The binder covers a mostly helical patch on L-rhamnose mutarotase from Shouchella clausii, where charged side chains lie beside nonpolar ones and loops complete the surface. It is a minibinder of 71 residues in three helices. All structures and outcomes here are computed, and none is measured.

Target sequence: MIRKATVMKVYKDKYDDYKQRHDKLWPEMAEMLKAHGVHHYSIFLLEETGQLFAYLLVEDEDSFSEVAKTEICQKWWAYMAPLMETNDDLSPVSHDLKEVFYLA

Starting binder: NNHYISVLAVLAMIKAGATEEELEELARQIEERMEEMEREEEEGEEAEEEYIDLEINLDLAKRQLAKMRAQ

The two are predicted to dock like this:
């Protein structure tokens, strides 16, 4: 599987709401991620800066690239957009992190 | 039926180039429905789902209006 890591940004006054919405992640969103080969999806908050560090395993890049095109993902982005920095298409502003060490 | 509009429908409306007048009317209708739901004390899973969709759609309309007016 492919290891992916990204950094995003949540607004300082929205930390609790961000967590609560993920705690109640819509079942259809979870099913879609699993169907596209996403595993071990974790998001870590650096409270000092509002940075969200996402880590996930992906079965293959082609299937993963289709996640953004799904209707449920677009609805989830619109739902989360008030809490965090987003692009014009409401996707989270996201930066890919370079893997510099892995120990299996 | 006729007072409920899906998030995907609003996203499509914006993509198709909804006018400022159309977005203002949408926002007014959404706010009116949200006020009605609060006044009627609507509850349950279906009411919660509708209210979430209304909040999403209101934010979408307001974001697009702000974007159009920033010029």
């Amino acid at each position: 599987m492919i290891r992916k890591a990204t950094v995003m940004k949540v607004y300082k006054d929205k930390y609790d709401d961000y967590k609560q919405r993920h705690d109640k992640l819509w079942p259809e969103m979870a099913e879609m991620l699993k169907a596209h080969g996403v595993h071990h999806y974790s998001i870590f908050l650096l409270e000092e800066t509002g940075q969200l560090f996402a880590y996930l395993l992906v079965e293959d890049e082609d299937s993963f690239s289709e996640v953004a095109k799904t209707e449920i993902c677009q609805k989830w982005w619109a739902y989360m957009a008030p809490l965090m920095e987003t692009n014009d298409d409401l996707s989270p502003v996201s930066h890919d992190l370079k893997e510099v060490f892995y120990l299996a | 039926n006729n007072h409920y509009i899906s998030v995907l429908a609003v996203l499509a409306m914006i993509k198709a180039g909804a006018t400022e007048e159309e977005l203002e009317e949408l926002a007014r209708q959404i706010e009116e429905r949200m006020e009605e739901m609060e006044r009627e004390e609507e509850e349950g899973e279906e009411a919660e789902e509708e209210y979430i969709d209304l909040e999403i759609n209101l934010d979408l309309a307001k974001r697009q209006l702000a974007k159009m007016r920033a010029q």

From the binder's first helix, Val7 rests against target Lys75 and Leu8 against target Glu71. From its third, Ile52 meets target Tyr79, Asp53 forms a salt bridge with target Lys75, and Ile56 lies among target Lys75, Ala78 and Tyr79. Further along, Leu60 touches target Leu90, while Arg63 leans on target Ala81 and hydrogen-bonds to its backbone. Substitutions always refer to the binder.

Problem: How does p.Arg28Gln/p.Asp59His compare with the starting design in affinity?

Solution: It is predicted to match it closely, so the start remains the running best. Position 28, in the second helix, has no lasting target contact. In the third, Asp59 only grazes target Pro82, whereas histidine rests on Ala81 and Pro82. Binder Arg63 moves from target Ala81 to Thr86, Asn87 and Leu90, with no evident net benefit.

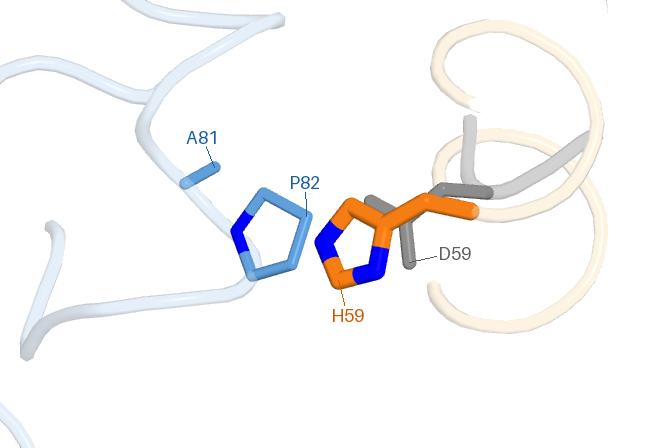
Close-up of p.Asp59His, with the old side chain gray, the new one orange, and target Ala81 and Pro82 blue. Only one of the repeated predictions is pictured each time, with dashes for its possible hydrogen bonds; the description keeps to bonds found in a majority of the models.

Problem: I need a binder at least as good as the running best. Does p.Leu8Met clear that bar?

Solution: Yes, it is predicted to surpass it, and becomes the running best. Methionine keeps leucine's contact with target Glu71 and adds Gln74, probably because its longer, flexible chain reaches further along the helix. Binder Arg63 stops leaning on target Ala81.

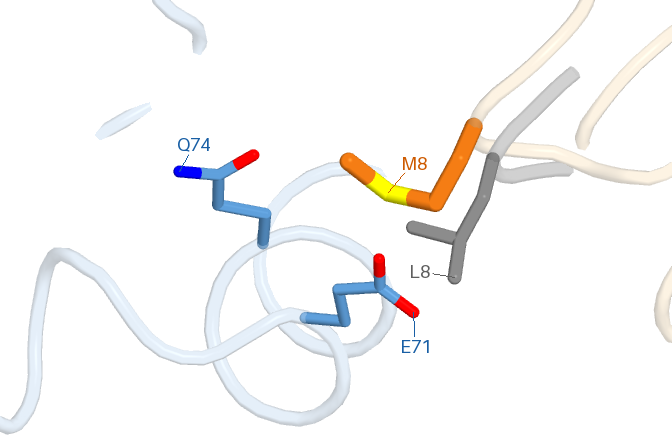
The p.Leu8Met substitution beside target Glu71 and Gln74.

Problem: Would p.His3Asn/p.Thr19Ser alter the binder's hold on the target?

Solution: The modelled hold stays about the same, and the pair is not kept. Both positions lie in loops, where neither the old nor the new polar side chains steadily engage the target.

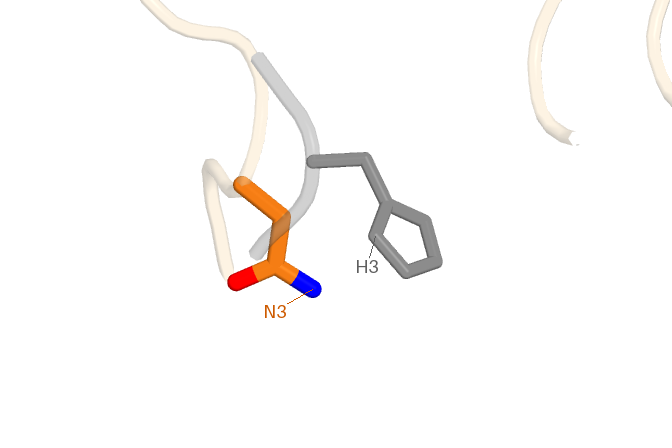
The p.His3Asn site, with the old binder laid onto the new pose and no target residue close enough to draw.

Problem: Hypothetically, would p.Ile5Leu make binding worse or better?

Solution: Better, by prediction, and it is carried forward. Neither isomer at this loop position holds a target contact, but binder Lys67 gains a salt bridge with target Asp88. Any benefit is presumably indirect.

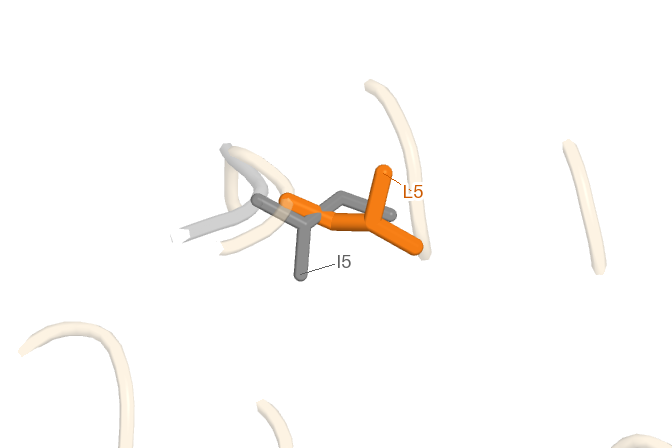
The p.Ile5Leu site, with no target residue within drawing range.

Problem: What effect does p.Val7Tyr have on recognition of the target?

Solution: Predicted recognition suffers, so valine stays. Tyrosine retains target Lys75, adds Gln74 and Ala78, and hydrogen-bonds to the Gln74 backbone. Binder Glu48 also pairs with target Lys24, and binder Ile52 and Ile56 reach target Trp26. However, binder Met8 loses target Gln74, Ile56 loses target Ala78, and Lys67 loses its salt bridge. The large ring seems to gain contacts at its neighbours' expense.

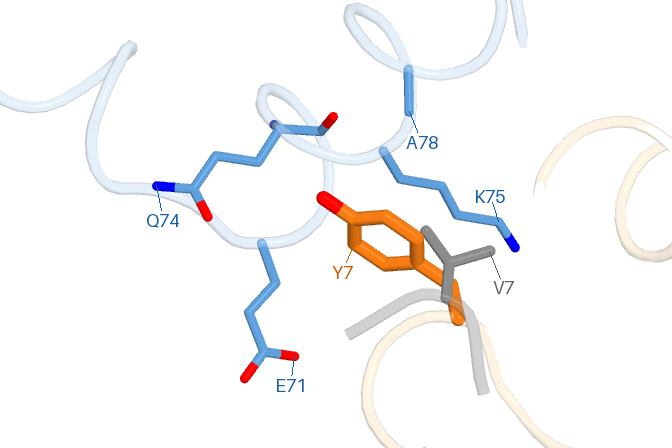
The p.Val7Tyr substitution among target Glu71, Gln74, Lys75 and Ala78.

Problem: Is the p.Glu31Leu variant a stronger binder than the running best?

Solution: No, it is computed to be weaker and is dropped. Neither residue at this second-helix position engages the target. Binder Lys67 trades its salt bridge with target Asp88 for a backbone hydrogen bond, but the contacts offer no firm explanation.

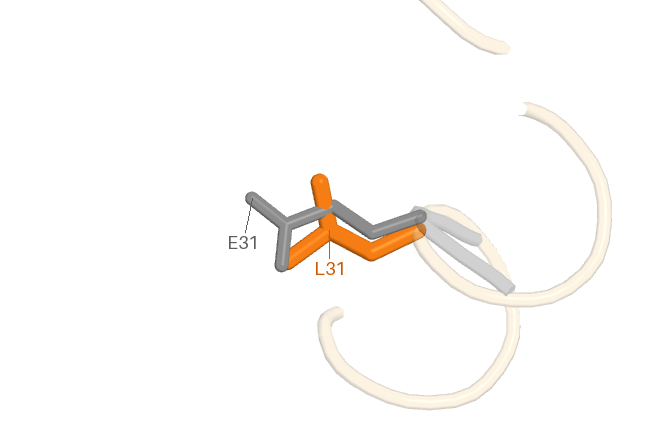
The p.Glu31Leu site, with no target residue near enough to show.

Problem: How does p.Ile30Ser/p.Glu40Leu compare with the running best in affinity?

Solution: It is predicted to outperform it, and both substitutions are kept. These second-helix positions lack steady target contacts before and after. Binder Arg63 settles against target Leu90, while binder Lys67 loses its bridge to target Asp88. The contacts do not clearly explain the gain, and neither substitution can be credited alone.

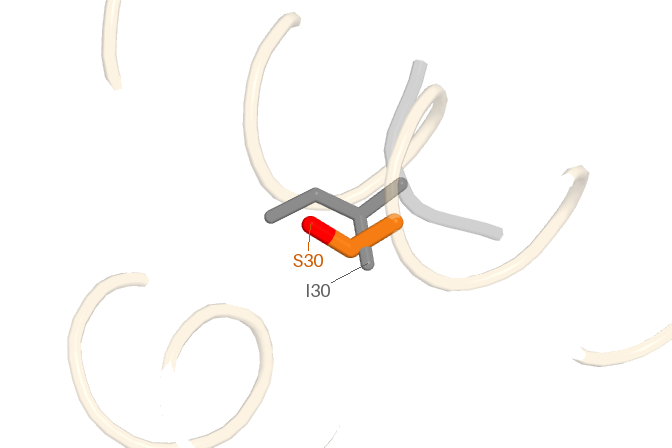
The p.Ile30Ser site, too far from the target for any of its residues to appear.

Problem: Does p.Asp59Trp at least match the running best?

Solution: No, it is predicted to fall far short and is set aside. Aspartate only brushes target Pro82, yet with tryptophan the binder cannot be placed reliably. Since histidine is tolerated in an earlier trial, bulk is a likelier cause than lost charge.

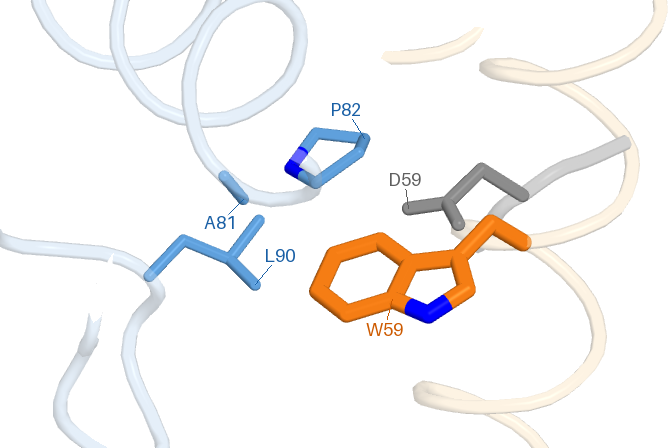
The p.Asp59Trp substitution near target Ala81, Pro82 and Leu90.

Problem: Would p.Met8Gln/p.Ile52Thr alter the binder's hold?

Solution: The modelled hold loosens, and neither is kept. Gln8 still meets target Glu71 but replaces packing against Gln74 with a hydrogen bond. The smaller Thr52 still touches target Tyr79, and binder Arg63 shifts from target Leu90 to Ala81. Both substitutions give up nonpolar surface, a plausible cost that this trial cannot apportion.

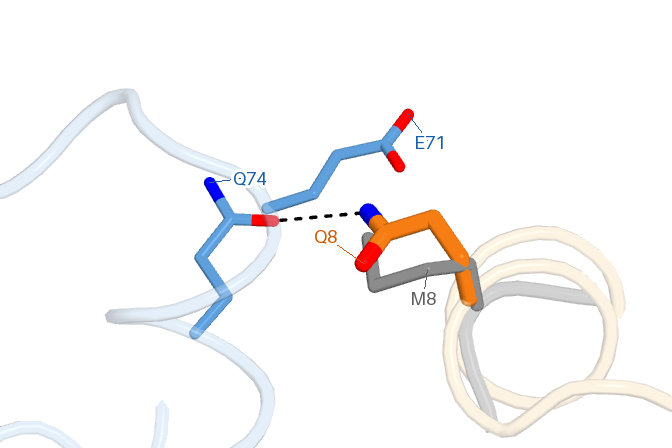
The p.Met8Gln substitution beside target Glu71 and Gln74.

Problem: Would p.Val7Asp make binding worse or better?

Solution: Far worse, by prediction, and valine remains. No dependable binding arrangement emerges. Aspartate might seem a natural partner for target Lys75, but valine probably uses the lysine's hydrocarbon stem, a poor place to bury a carboxylate.

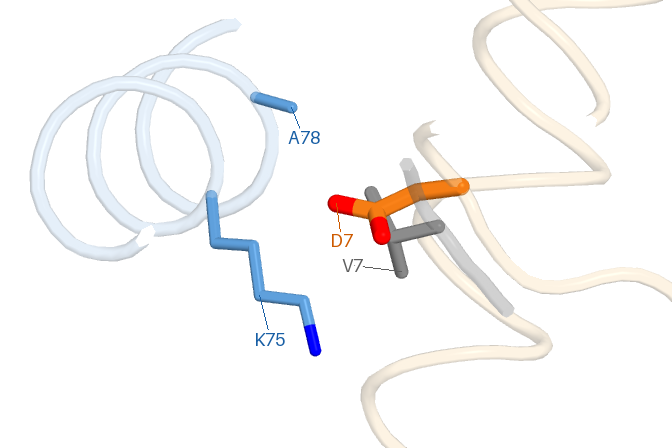
The p.Val7Asp substitution with target Lys75 and Ala78.

Problem: How does p.Ala70Asn affect recognition of the target?

Solution: Predicted recognition looks essentially the same, and the running best stands. At this end of the binder's third helix, neither alanine nor the more polar asparagine finds a steady partner on the target.

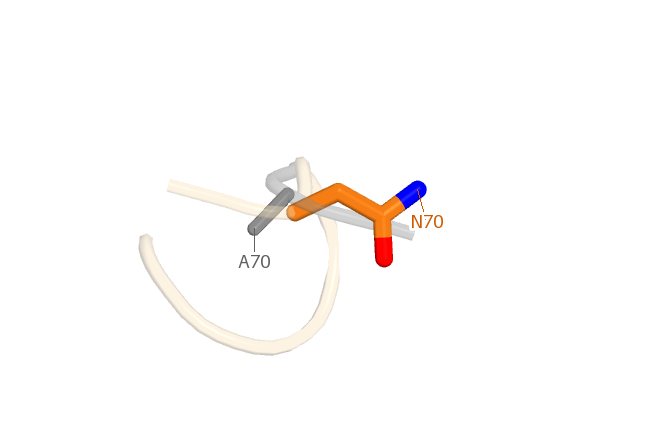
The p.Ala70Asn site, with no target residue close enough to draw.

Problem: Does p.Met8Asp give a stronger binder than the running best?

Solution: No, it is expected to be much weaker and is discarded. Methionine lies along target Glu71 and Gln74, whereas the aspartate variant has no trustworthy placement. The short, acidic side chain probably loses that reach and may repel Glu71.

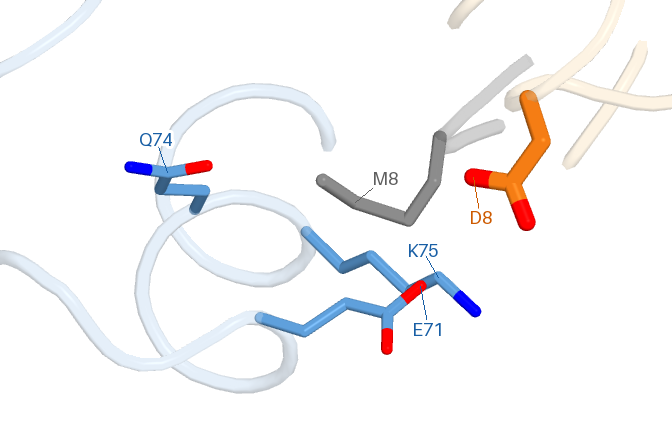
The p.Met8Asp substitution near target Glu71, Gln74 and Lys75.

Problem: How does the affinity of p.Ala12Glu/p.Tyr51Phe compare with that of the running best?

Solution: The two are predicted to match closely, so the pair is not adopted. Neither position, in the first and third helices respectively, steadily touches the target in either design. Binder Arg63 exchanges target Leu90 for Ala81, apparently at little cost.

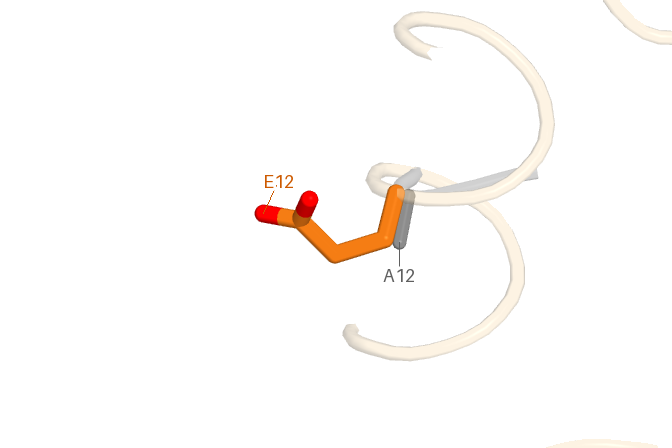
The p.Ala12Glu site, with no target residue within drawing range.

Problem: Is p.Val7Lys at least as good as the running best?

Solution: No, its predicted binding falls far short, and it is dropped. Where valine sits against target Lys75, lysine leaves the binder's position uncertain. Like charges may repel, although the aspartate and tyrosine results suggest a broader need for something compact and nonpolar.

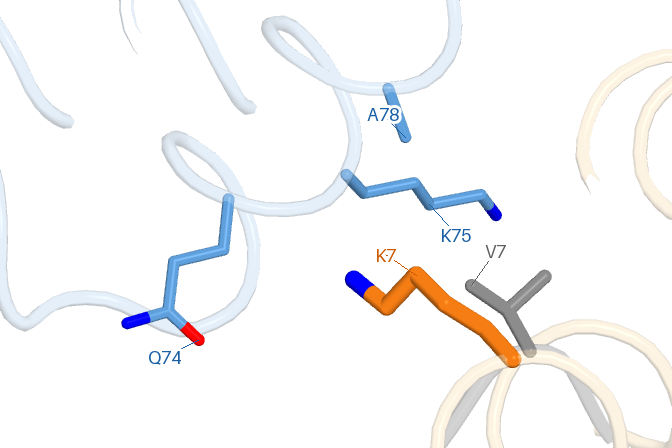
The p.Val7Lys substitution by target Gln74, Lys75 and Ala78, with the old binder laid onto the new pose.

Problem: Would p.Ile56Leu alter the binder's hold?

Solution: The modelled hold weakens greatly, so isoleucine stays. It nestles among target Lys75, Ala78 and Tyr79, while leucine yields no reliable complex. The two share size and nonpolar character but branch differently, which suggests that this spot selects for shape.

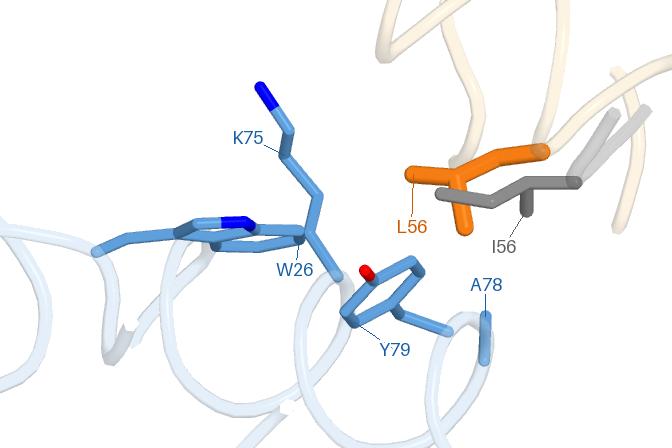
The p.Ile56Leu substitution among target Trp26, Lys75, Ala78 and Tyr79.

Problem: Hypothetically, would p.Ile56Ser/p.Asp59Met make binding worse or better?

Solution: Much worse, as computed, and neither is retained. The binder finds no convincing position. Serine probably cannot fill isoleucine's place against target Lys75, Ala78 and Tyr79, though methionine, replacing an aspartate that skims target Pro82, may contribute too.

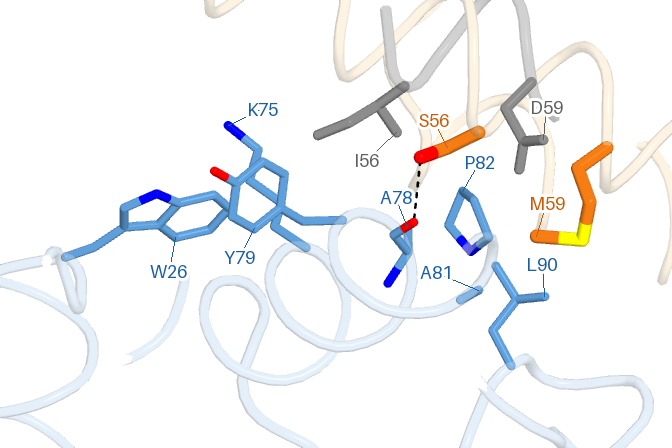
The p.Ile56Ser/p.Asp59Met pair with target Trp26, Lys75, Ala78, Tyr79, Ala81, Pro82 and Leu90.

Problem: What does p.Ile52Glu do to recognition of the target?

Solution: Predicted recognition suffers badly, and isoleucine is retained. Glutamate still touches target Tyr79 and even hydrogen-bonds to it. However, binder Met8 loses target Gln74, Ile56 loses target Lys75, and Arg63 moves from target Leu90 to Ala81. The new bond probably cannot repay the cost of shielding a charge from water.

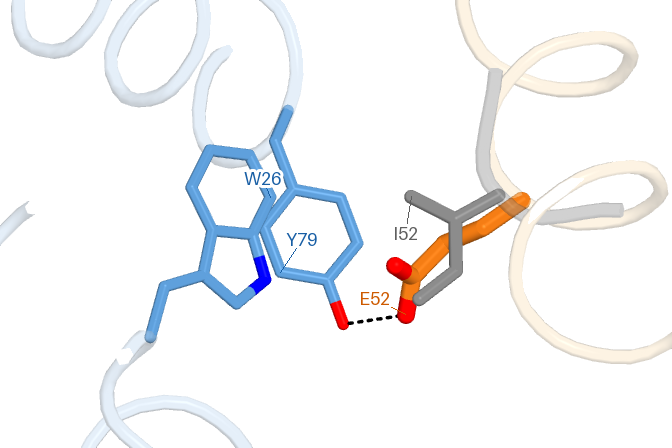
The p.Ile52Glu substitution beside target Trp26 and Tyr79.

Problem: Is the p.Val7Trp/p.Leu60Trp variant a stronger binder than the running best?

Solution: No, it is predicted to be far weaker and is not kept. Trp7 adds target Gln74 to Lys75, and Trp60 presses on target Ala78 and Leu90, which leucine only grazes by now. Binder Ile52 reaches target Trp26, Glu55 pairs with target Arg21, and Arg63 bonds to the backbone of target Ala81, but binder Met8 loses target Gln74. The large rings may distort the fit, though their separate effects are unknown.

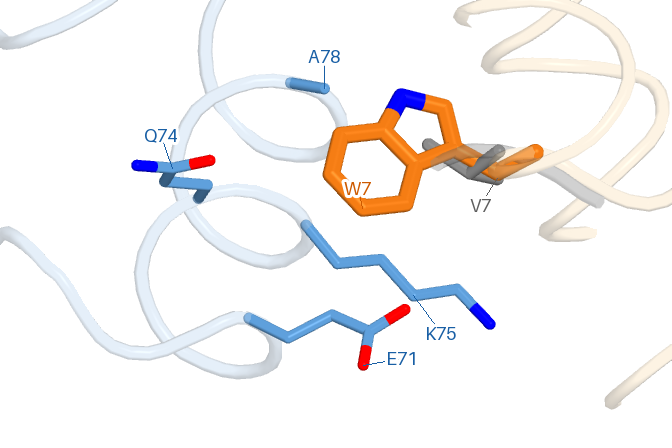
The p.Val7Trp substitution among target Glu71, Gln74, Lys75 and Ala78.

The best design overall carries p.Ile5Leu/p.Leu8Met/p.Ile30Ser/p.Glu40Leu. It is predicted to bind far better than the start, with moderate confidence in its modelled interface.

Final binder: NNHYLSVMAVLAMIKAGATEEELEELARQSEERMEEMERLEEEGEEAEEEYIDLEINLDLAKRQLAKMRAQ

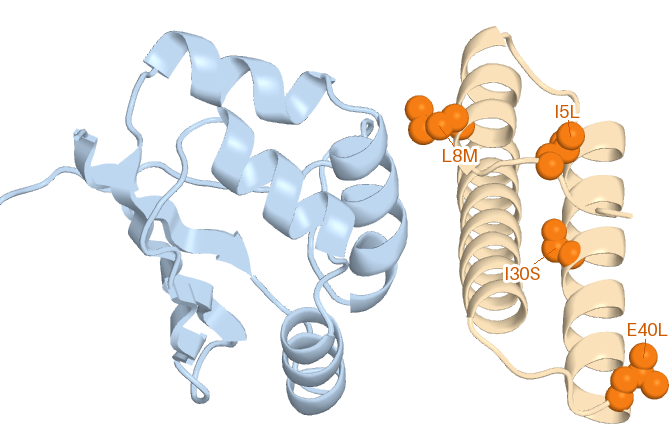
The whole final complex, with the target pale blue, the binder pale orange, and side chains that differ from the start as orange spheres.

The predictions favor a binder that lays well-fitted nonpolar side chains along the target helix: compact Val7 on target Lys75, long and flexible Met8 across target Glu71 and Gln74, Ile52 on target Tyr79, and Ile56, with its particular branching, among target Lys75, Ala78 and Tyr79. Binder Asp53 keeps its salt bridge to target Lys75 and binder Arg63 rests on target Leu90, though neither is tested by substitution. Away from the interface, binder Leu5, Glu31 and the Ser30 and Leu40 pair are favored for unclear reasons.

The predictions disfavor charge at binder position 7, acidic residues at 8 and 52, even a leucine at 56, and large rings at 7 or tryptophan at 59. On this surface, added contacts appear to matter less than preserving the existing nonpolar fit.